Substitutions in a nanobody against a bacterial CDGSH domain

The surface covered by this nanobody was a patch of short strands and loops, edged by a helix, where aromatic side chains lay among acidic and other polar ones. It belonged to a bacterial iron-binding zinc finger CDGSH type domain-containing protein. All structures and binding outcomes here were computed by a model, and none was measured.

Target sequence: MSDDVVVTVQDNGPYRVKGNLKIVTPAGREFAFEGEQVWLCRCGHSENKPFCDGTHKKVGFQSVPEPKP

Starting nanobody sequence: QVQLVESGGGLVQAGGSLTLSCVASGRISHIFVMGWFRQAPGKEREFVAAIITIDDFTNYADSVKGRFTISRDDAKNTVYLQMNSLKPEETAVYYCAALSWSAMTTKADSYNYWGQGTQVTVSS

In silico complex, binder last:
Amino acid sequence: MSDDVVVTVQDNGPYRVKGNLKIVTPAGREFAFEGEQVWLCRCGHSENKPFCDGTHKKVGFQSVPEPKP
Amino acid sequence: QVQLVESGGGLVQAGGSLTLSCVASGRISHIFVMGWFRQAPGKEREFVAAIITIDDFTNYADSVKGRFTISRDDAKNTVYLQMNSLKPEETAVYYCAALSWSAMTTKADSYNYWGQGTQVTVSS
Repeated sequence: MSDDVVVTVQDNGPYRVKGNLKIVTPAGREFAFEGEQVWLCRCGHSENKPFCDGTHKKVGFQSVPEPKP
Repeated sequence: QVQLVESGGGLVQAGGSLTLSCVASGRISHIFVMGWFRQAPGKEREFVAAIITIDDFTNYADSVKGRFTISRDDAKNTVYLQMNSLKPEETAVYYCAALSWSAMTTKADSYNYWGQGTQVTVSS
């Protein structure tokens, strides 16, 4: 569907999110960003959370998740 | 604090090929996207292609898909634009641009850093 937000879980890396989204704190305050796709931290080590900053490579993050059968 | 230097422009016949290079230097640890825009005489700057350093994801303007290829060499902090099957209407100044977000956009106003430009002239 053209309205879907698609999250791609990169091997050993970030979430790549395509679609129209807002990123907010629990209080509803928005994190600014520009673009139709954004890379979000999955390794937990970014210094610019929630955004990926490449740190997953530095810490050797290893994760290749698969859907459950 | 970030300098972008383009090279590789020149004169080429229609149907020909050209490779542009852009070298980033300075405080580049927070540069996540590098890409190319172009500006033809009397027109606004338009998006051509971009690549993100996170996972080398690429985005292309529809008008260049299948003919242009963007790539990068992380060790050299360099981005390349291989332009094949060039058309006369692709005559323009080509600008390297960089973005300090881990996000992909085609809007020139969103890019933080710009090079001086390199002229590409495609003769018929």

Residues are numbered sequentially along each chain, without an antibody numbering scheme. In the starting model, the binder's CDR2 loop gathered around target W39 and reached Q10, R16 and K57. CDR3 paired its backbone with target E36, Q37 and W39 and met F33, E34 and F51, while CDR1 touched target D53. Each trial altered the best design so far, initially the starting sequence.

The first trial, I54R in CDR2, was predicted to bind worse than the starting design. The isoleucine had rested against target P14, W39, C52 and D53, with its backbone hydrogen bonded to K57. The variant could not be placed reliably, so its contacts were unknown, but a long, charged side chain probably suited this largely nonpolar spot poorly.

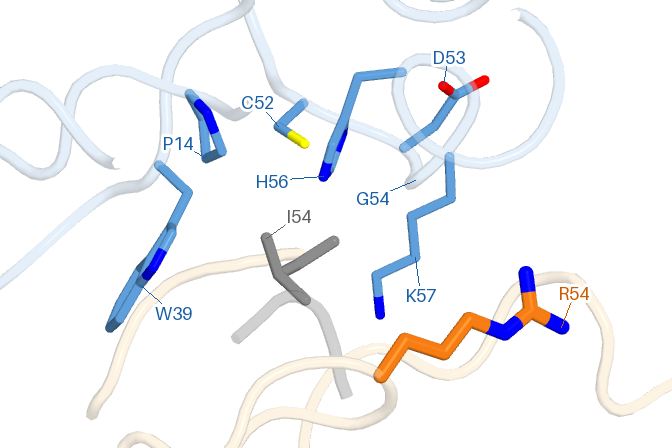
I54R laid onto the earlier design's pose near target P14, W39, C52 and D53, with the old side chain gray, the new one orange and target residues blue. These views use one predicted model apiece and draw its polar contacts as dashes; only those that persist from model to model count as bonds in the text.

The second trial combined W101L and A103V in CDR3, which made the binder stickier in the model. Leucine kept the tryptophan's contact with target F51 but gave up A32 and F33. Valine reached target F33 and G35 as well as V38, which alanine had already touched. Elsewhere, binder K107 gained a salt bridge to target E34, while binder T53 and S110 lost hydrogen bonds. Valine may have filled its hydrophobic site better, though neither substitution was tested alone. Both were carried forward.

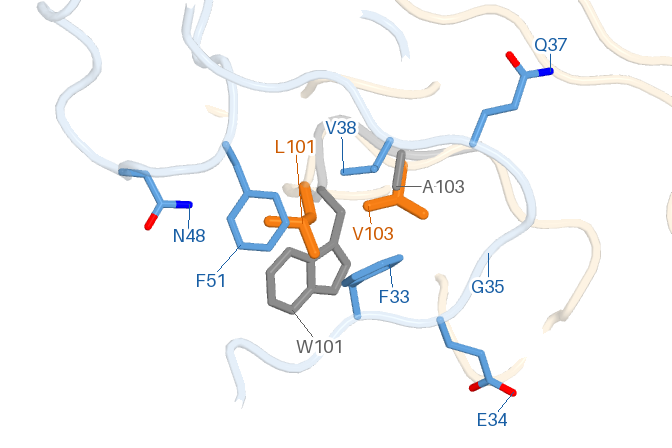
W101L and A103V beside target F33, G35, V38 and F51.

With I54E and D55N in the third trial, predicted binding was far worse than that of the best design so far. No dependable pose emerged. The pair put a charge in place of the isoleucine and altered the aspartate that had hydrogen bonded to target Q10 and W39, and either could have done harm.

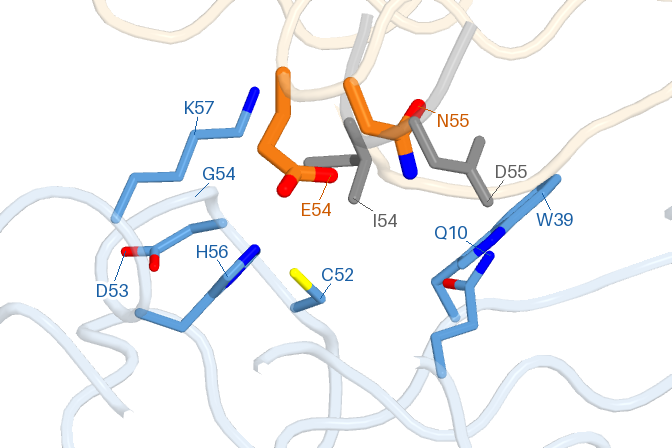
I54E and D55N near target Q10, W39, C52 and D53.

In the fourth trial, V103E, modelled engagement of the target stayed about the same. Glutamate retained valine's contacts with target F33 and V38 and added hydrogen bonds to the backbone of E34 and G35. Those bonds may have offset the cost of bringing a charge beside hydrophobic residues. Valine stayed.

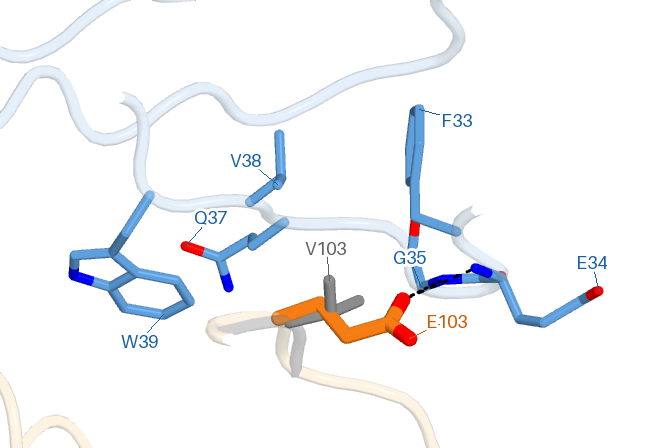
V103E among target F33, E34, G35 and V38.

The fifth trial, V103H, was ranked far below the best design so far in predicted binding. Histidine still touched target F33 and V38, and it hydrogen bonded to the backbone of E34. However, binder M104 lost its backbone bond to target E36, and binder K107 no longer rested against E34. A rigid ring may have disturbed the loop where a small or flexible side chain did not.

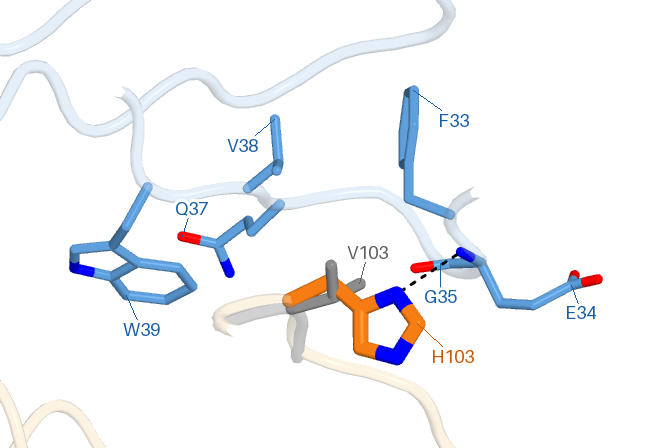
V103H beside target F33, E34 and V38.

The sixth trial paired L101W with V103H and left the binder far less sticky by prediction. The model found no trustworthy arrangement to replace the leucine and valine contacts with target F51, F33 and V38. Restoring the original tryptophan thus failed to rescue histidine at position 103.

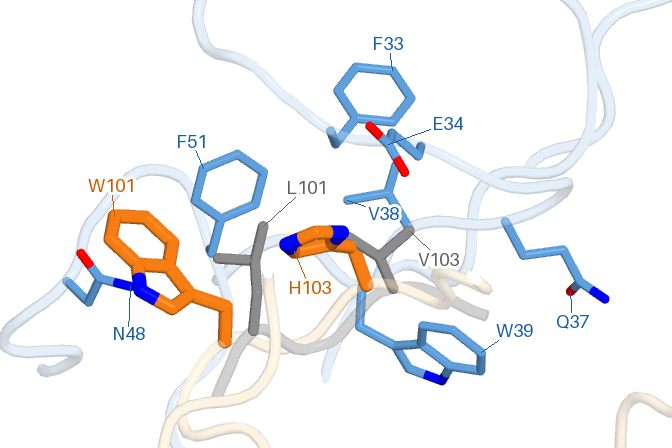
L101W and V103H near target F33, V38 and F51.

After F32H and M104H in the seventh trial, computed binding was on par with the best design so far. In CDR1, histidine lay against target D53 as phenylalanine had. At binder position 104, histidine kept the backbone bonds to target E36 and Q37 and the contact with W39, and also leaned on E36. Backbone pairing can survive a change of side chain, which may explain the tolerance. Neither substitution was kept.

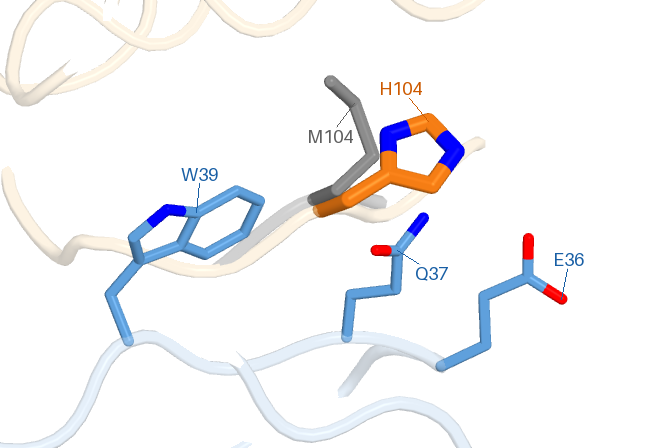
M104H alongside target E36, Q37 and W39.

In the eighth trial, I54E with V103Y, predicted engagement fell steeply. The variant had no convincing pose. A charge replaced the isoleucine beside target W39, and a large ring replaced the valine beside target V38. Both resembled earlier unfavorable changes, and their effects could not be separated.

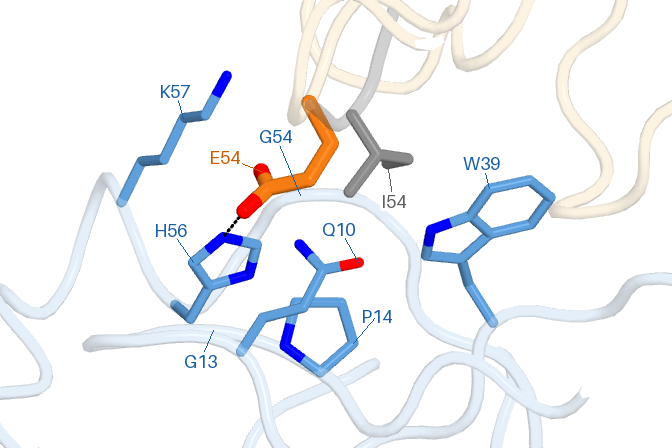
I54E near target P14, W39 and K57.

The ninth trial, D109H in CDR3, placed the binder above the best design so far in predicted affinity. The aspartate had made no lasting contact with the target, whereas histidine hydrogen bonded to target E34. Exchanging a negative charge for a hydrogen bond donor near a glutamate plausibly eased repulsion while adding attraction. The substitution was carried forward.

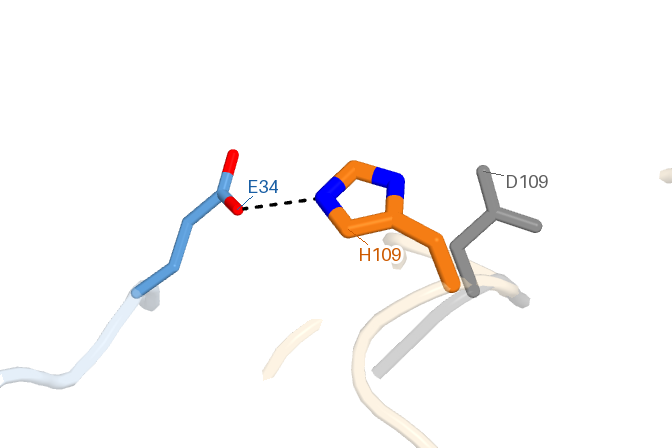
D109H next to target E34.

The tenth trial, F57Y in CDR2, left the binder about as sticky as before in the model. Tyrosine preserved phenylalanine's contacts with target R16, Q37 and W39 and added a hydrogen bond to Q37. Such a bond may gain little when it merely replaces one to water. Phenylalanine was retained.

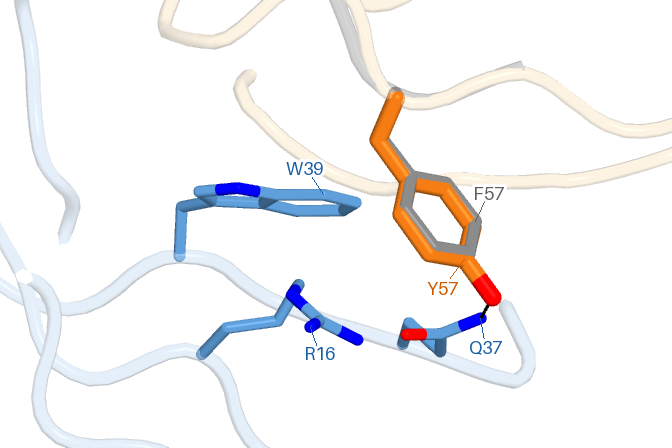
F57Y against target R16, Q37 and W39.

Following K107N in the eleventh trial, expected binding roughly matched that of the best design so far. Asparagine lay against target E34, as lysine had, and formed a hydrogen bond to it, but binder H109 lost its own bond to that glutamate. One partner seemed to have been traded for another, and lysine stayed.

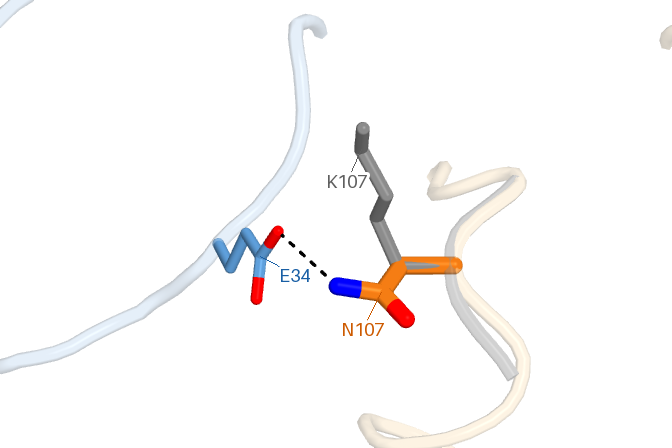
K107N beside target E34.

In the twelfth trial, F57S, computed engagement persisted essentially unchanged. Serine gave up the ring's packing against target R16 and Q37, but still touched W39 and hydrogen bonded to R16. Together with the tyrosine result, this suggested that the position was permissive and needed no aromatic ring. The substitution was not adopted.

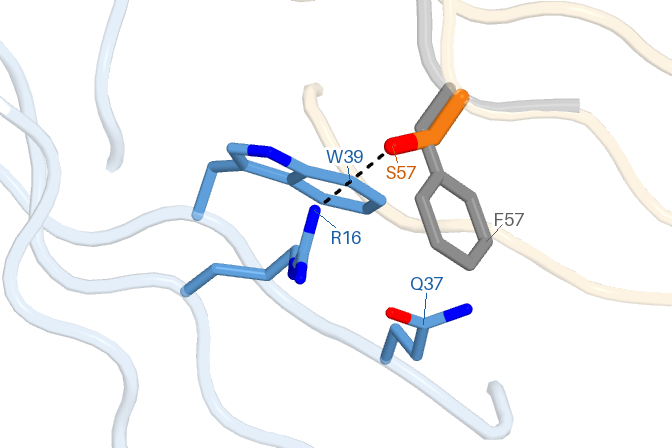
F57S near target R16, Q37 and W39.

The thirteenth trial, I52F with D55Y, fell below the best design so far in predicted binding. Phenylalanine met target W39, as isoleucine had. Tyrosine abandoned the aspartate's hydrogen bonds to target Q10 and W39, instead touching P14 and hydrogen bonding to H56. Binder I54 also lost contact with target P14, W39 and C52, suggesting that the added bulk had displaced CDR2.

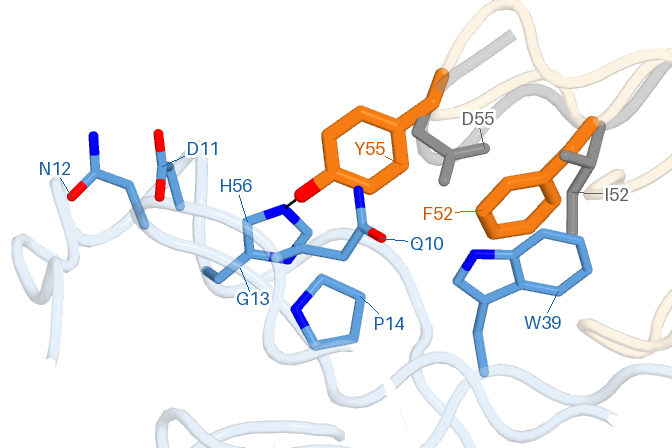
I52F and D55Y near target Q10, P14, W39 and H56.

The fourteenth trial brought together T53I and L101D, which made the modelled binder much less sticky. Binder position 53 only grazed target K57 with either side chain. Aspartate at 101 lost leucine's contact with target F51 and found no stable replacement, and contacts shifted in CDR1 and CDR2. Placing a charge beside an aromatic ring was the likelier cause, though it was not isolated.

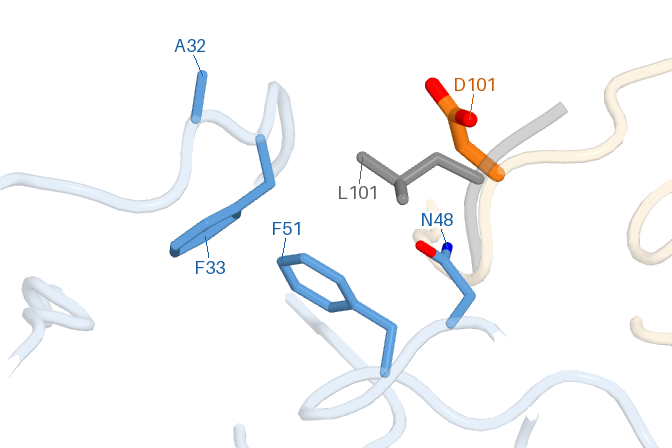
L101D near target F33 and F51.

With I52M and S110V in the fifteenth trial, predicted binding was better than that of the best design so far. Methionine took over isoleucine's contact with target W39. Valine settled against target E34, which serine had only brushed, and binder H109 now rested there too. Binder I54 lost target P14, and binder T105 lost a hydrogen bond to the E34 backbone. Closer packing around the glutamate may have helped, as may methionine's flexibility, but the credit could not be divided. Both were carried forward.

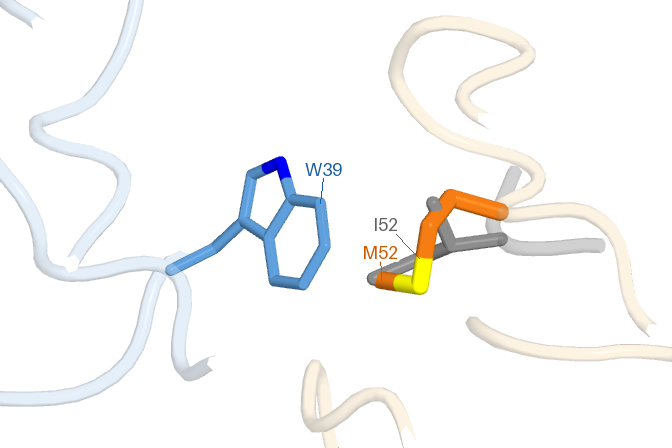
I52M against target W39.

In the sixteenth trial, T53Y, predicted engagement held about steady. Like threonine, tyrosine scarcely reached target K57, although its binder neighbors I54 and D55 picked up some packing. The side chain probably lay too far from the target to matter, and threonine remained.

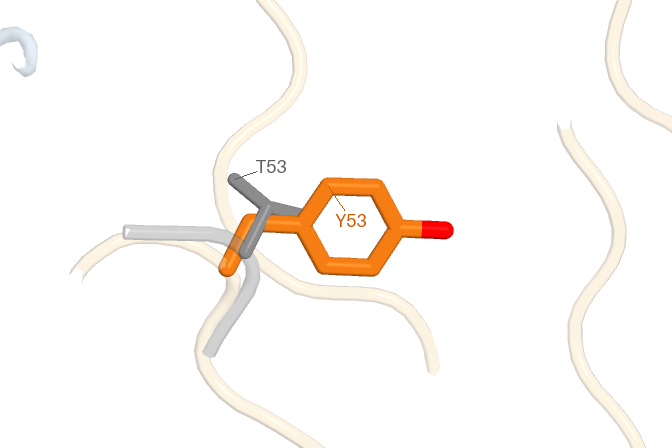
T53Y, with no target residue close enough to be drawn.

The seventeenth trial, D55W with V110A, put predicted affinity far below that of the best design so far. Tryptophan spread across target P14, W39, C52 and H56 but lacked the aspartate's hydrogen bonds to Q10 and W39, and binder I54 lost target C52. Alanine fell almost out of reach of target E34. The broader contact apparently could not make up for losses in both loops.

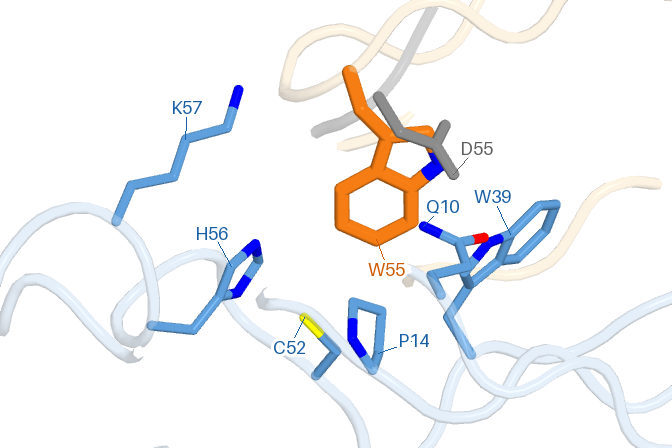
D55W among target Q10, P14, W39, C52 and H56.

The eighteenth trial, D55S, rendered the binder less sticky in the calculations. Serine made only slight contact with target Q10, W39 and K57, and the hydrogen bonds to Q10 and W39 disappeared. Binder framework residue R72 also came near the like-charged target K57. Because this substitution stood alone, it gave the clearest evidence that the aspartate mattered, probably through its hydrogen bonds. It was not kept.

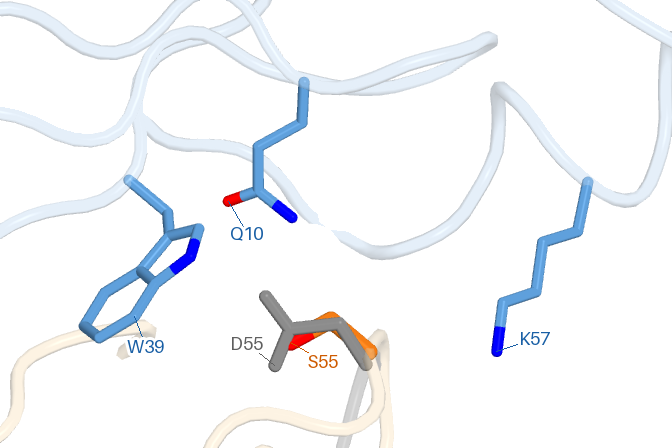
D55S near target Q10, W39 and K57.

The best design overall came from the fifteenth trial and carried I52M, W101L, A103V, D109H and S110V. It was predicted to bind far better than the starting nanobody, with moderate confidence in the modelled interface.

Final nanobody sequence: QVQLVESGGGLVQAGGSLTLSCVASGRISHIFVMGWFRQAPGKEREFVAAIMTIDDFTNYADSVKGRFTISRDDAKNTVYLQMNSLKPEETAVYYCAALSLSVMTTKAHVYNYWGQGTQVTVSS

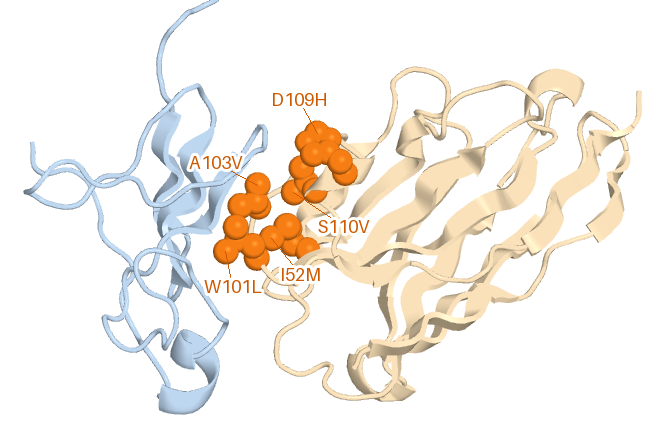
The whole final complex, with the target pale blue, the binder pale orange and side chains that differ from the start as orange spheres.

The predictions favored a binder that surrounded target W39 from both CDR2 and CDR3. In CDR2, that meant hydrophobic side chains at positions 52 and 54, with methionine and isoleucine in the best design, and an aspartate at 55 to hydrogen bond with target Q10 and W39. In CDR3, S102 and M104 supplied backbone pairing with target E36, Q37 and W39, flanked by a leucine at 101 against target F51 and a compact valine at 103 against F33 and V38. Target E34 was best served by hydrogen bond donors and close packing, provided by binder K107, H109 and V110.

Binder positions 53 and 57 accepted quite different side chains, histidines were tolerated together at 32 and 104, and asparagine could stand in at 107. The predictions argued against a charge at 54, a ring at 103, an acid at 109 or probably at 101, and any of the tested replacements for D55, although several of these were seen only in pairs.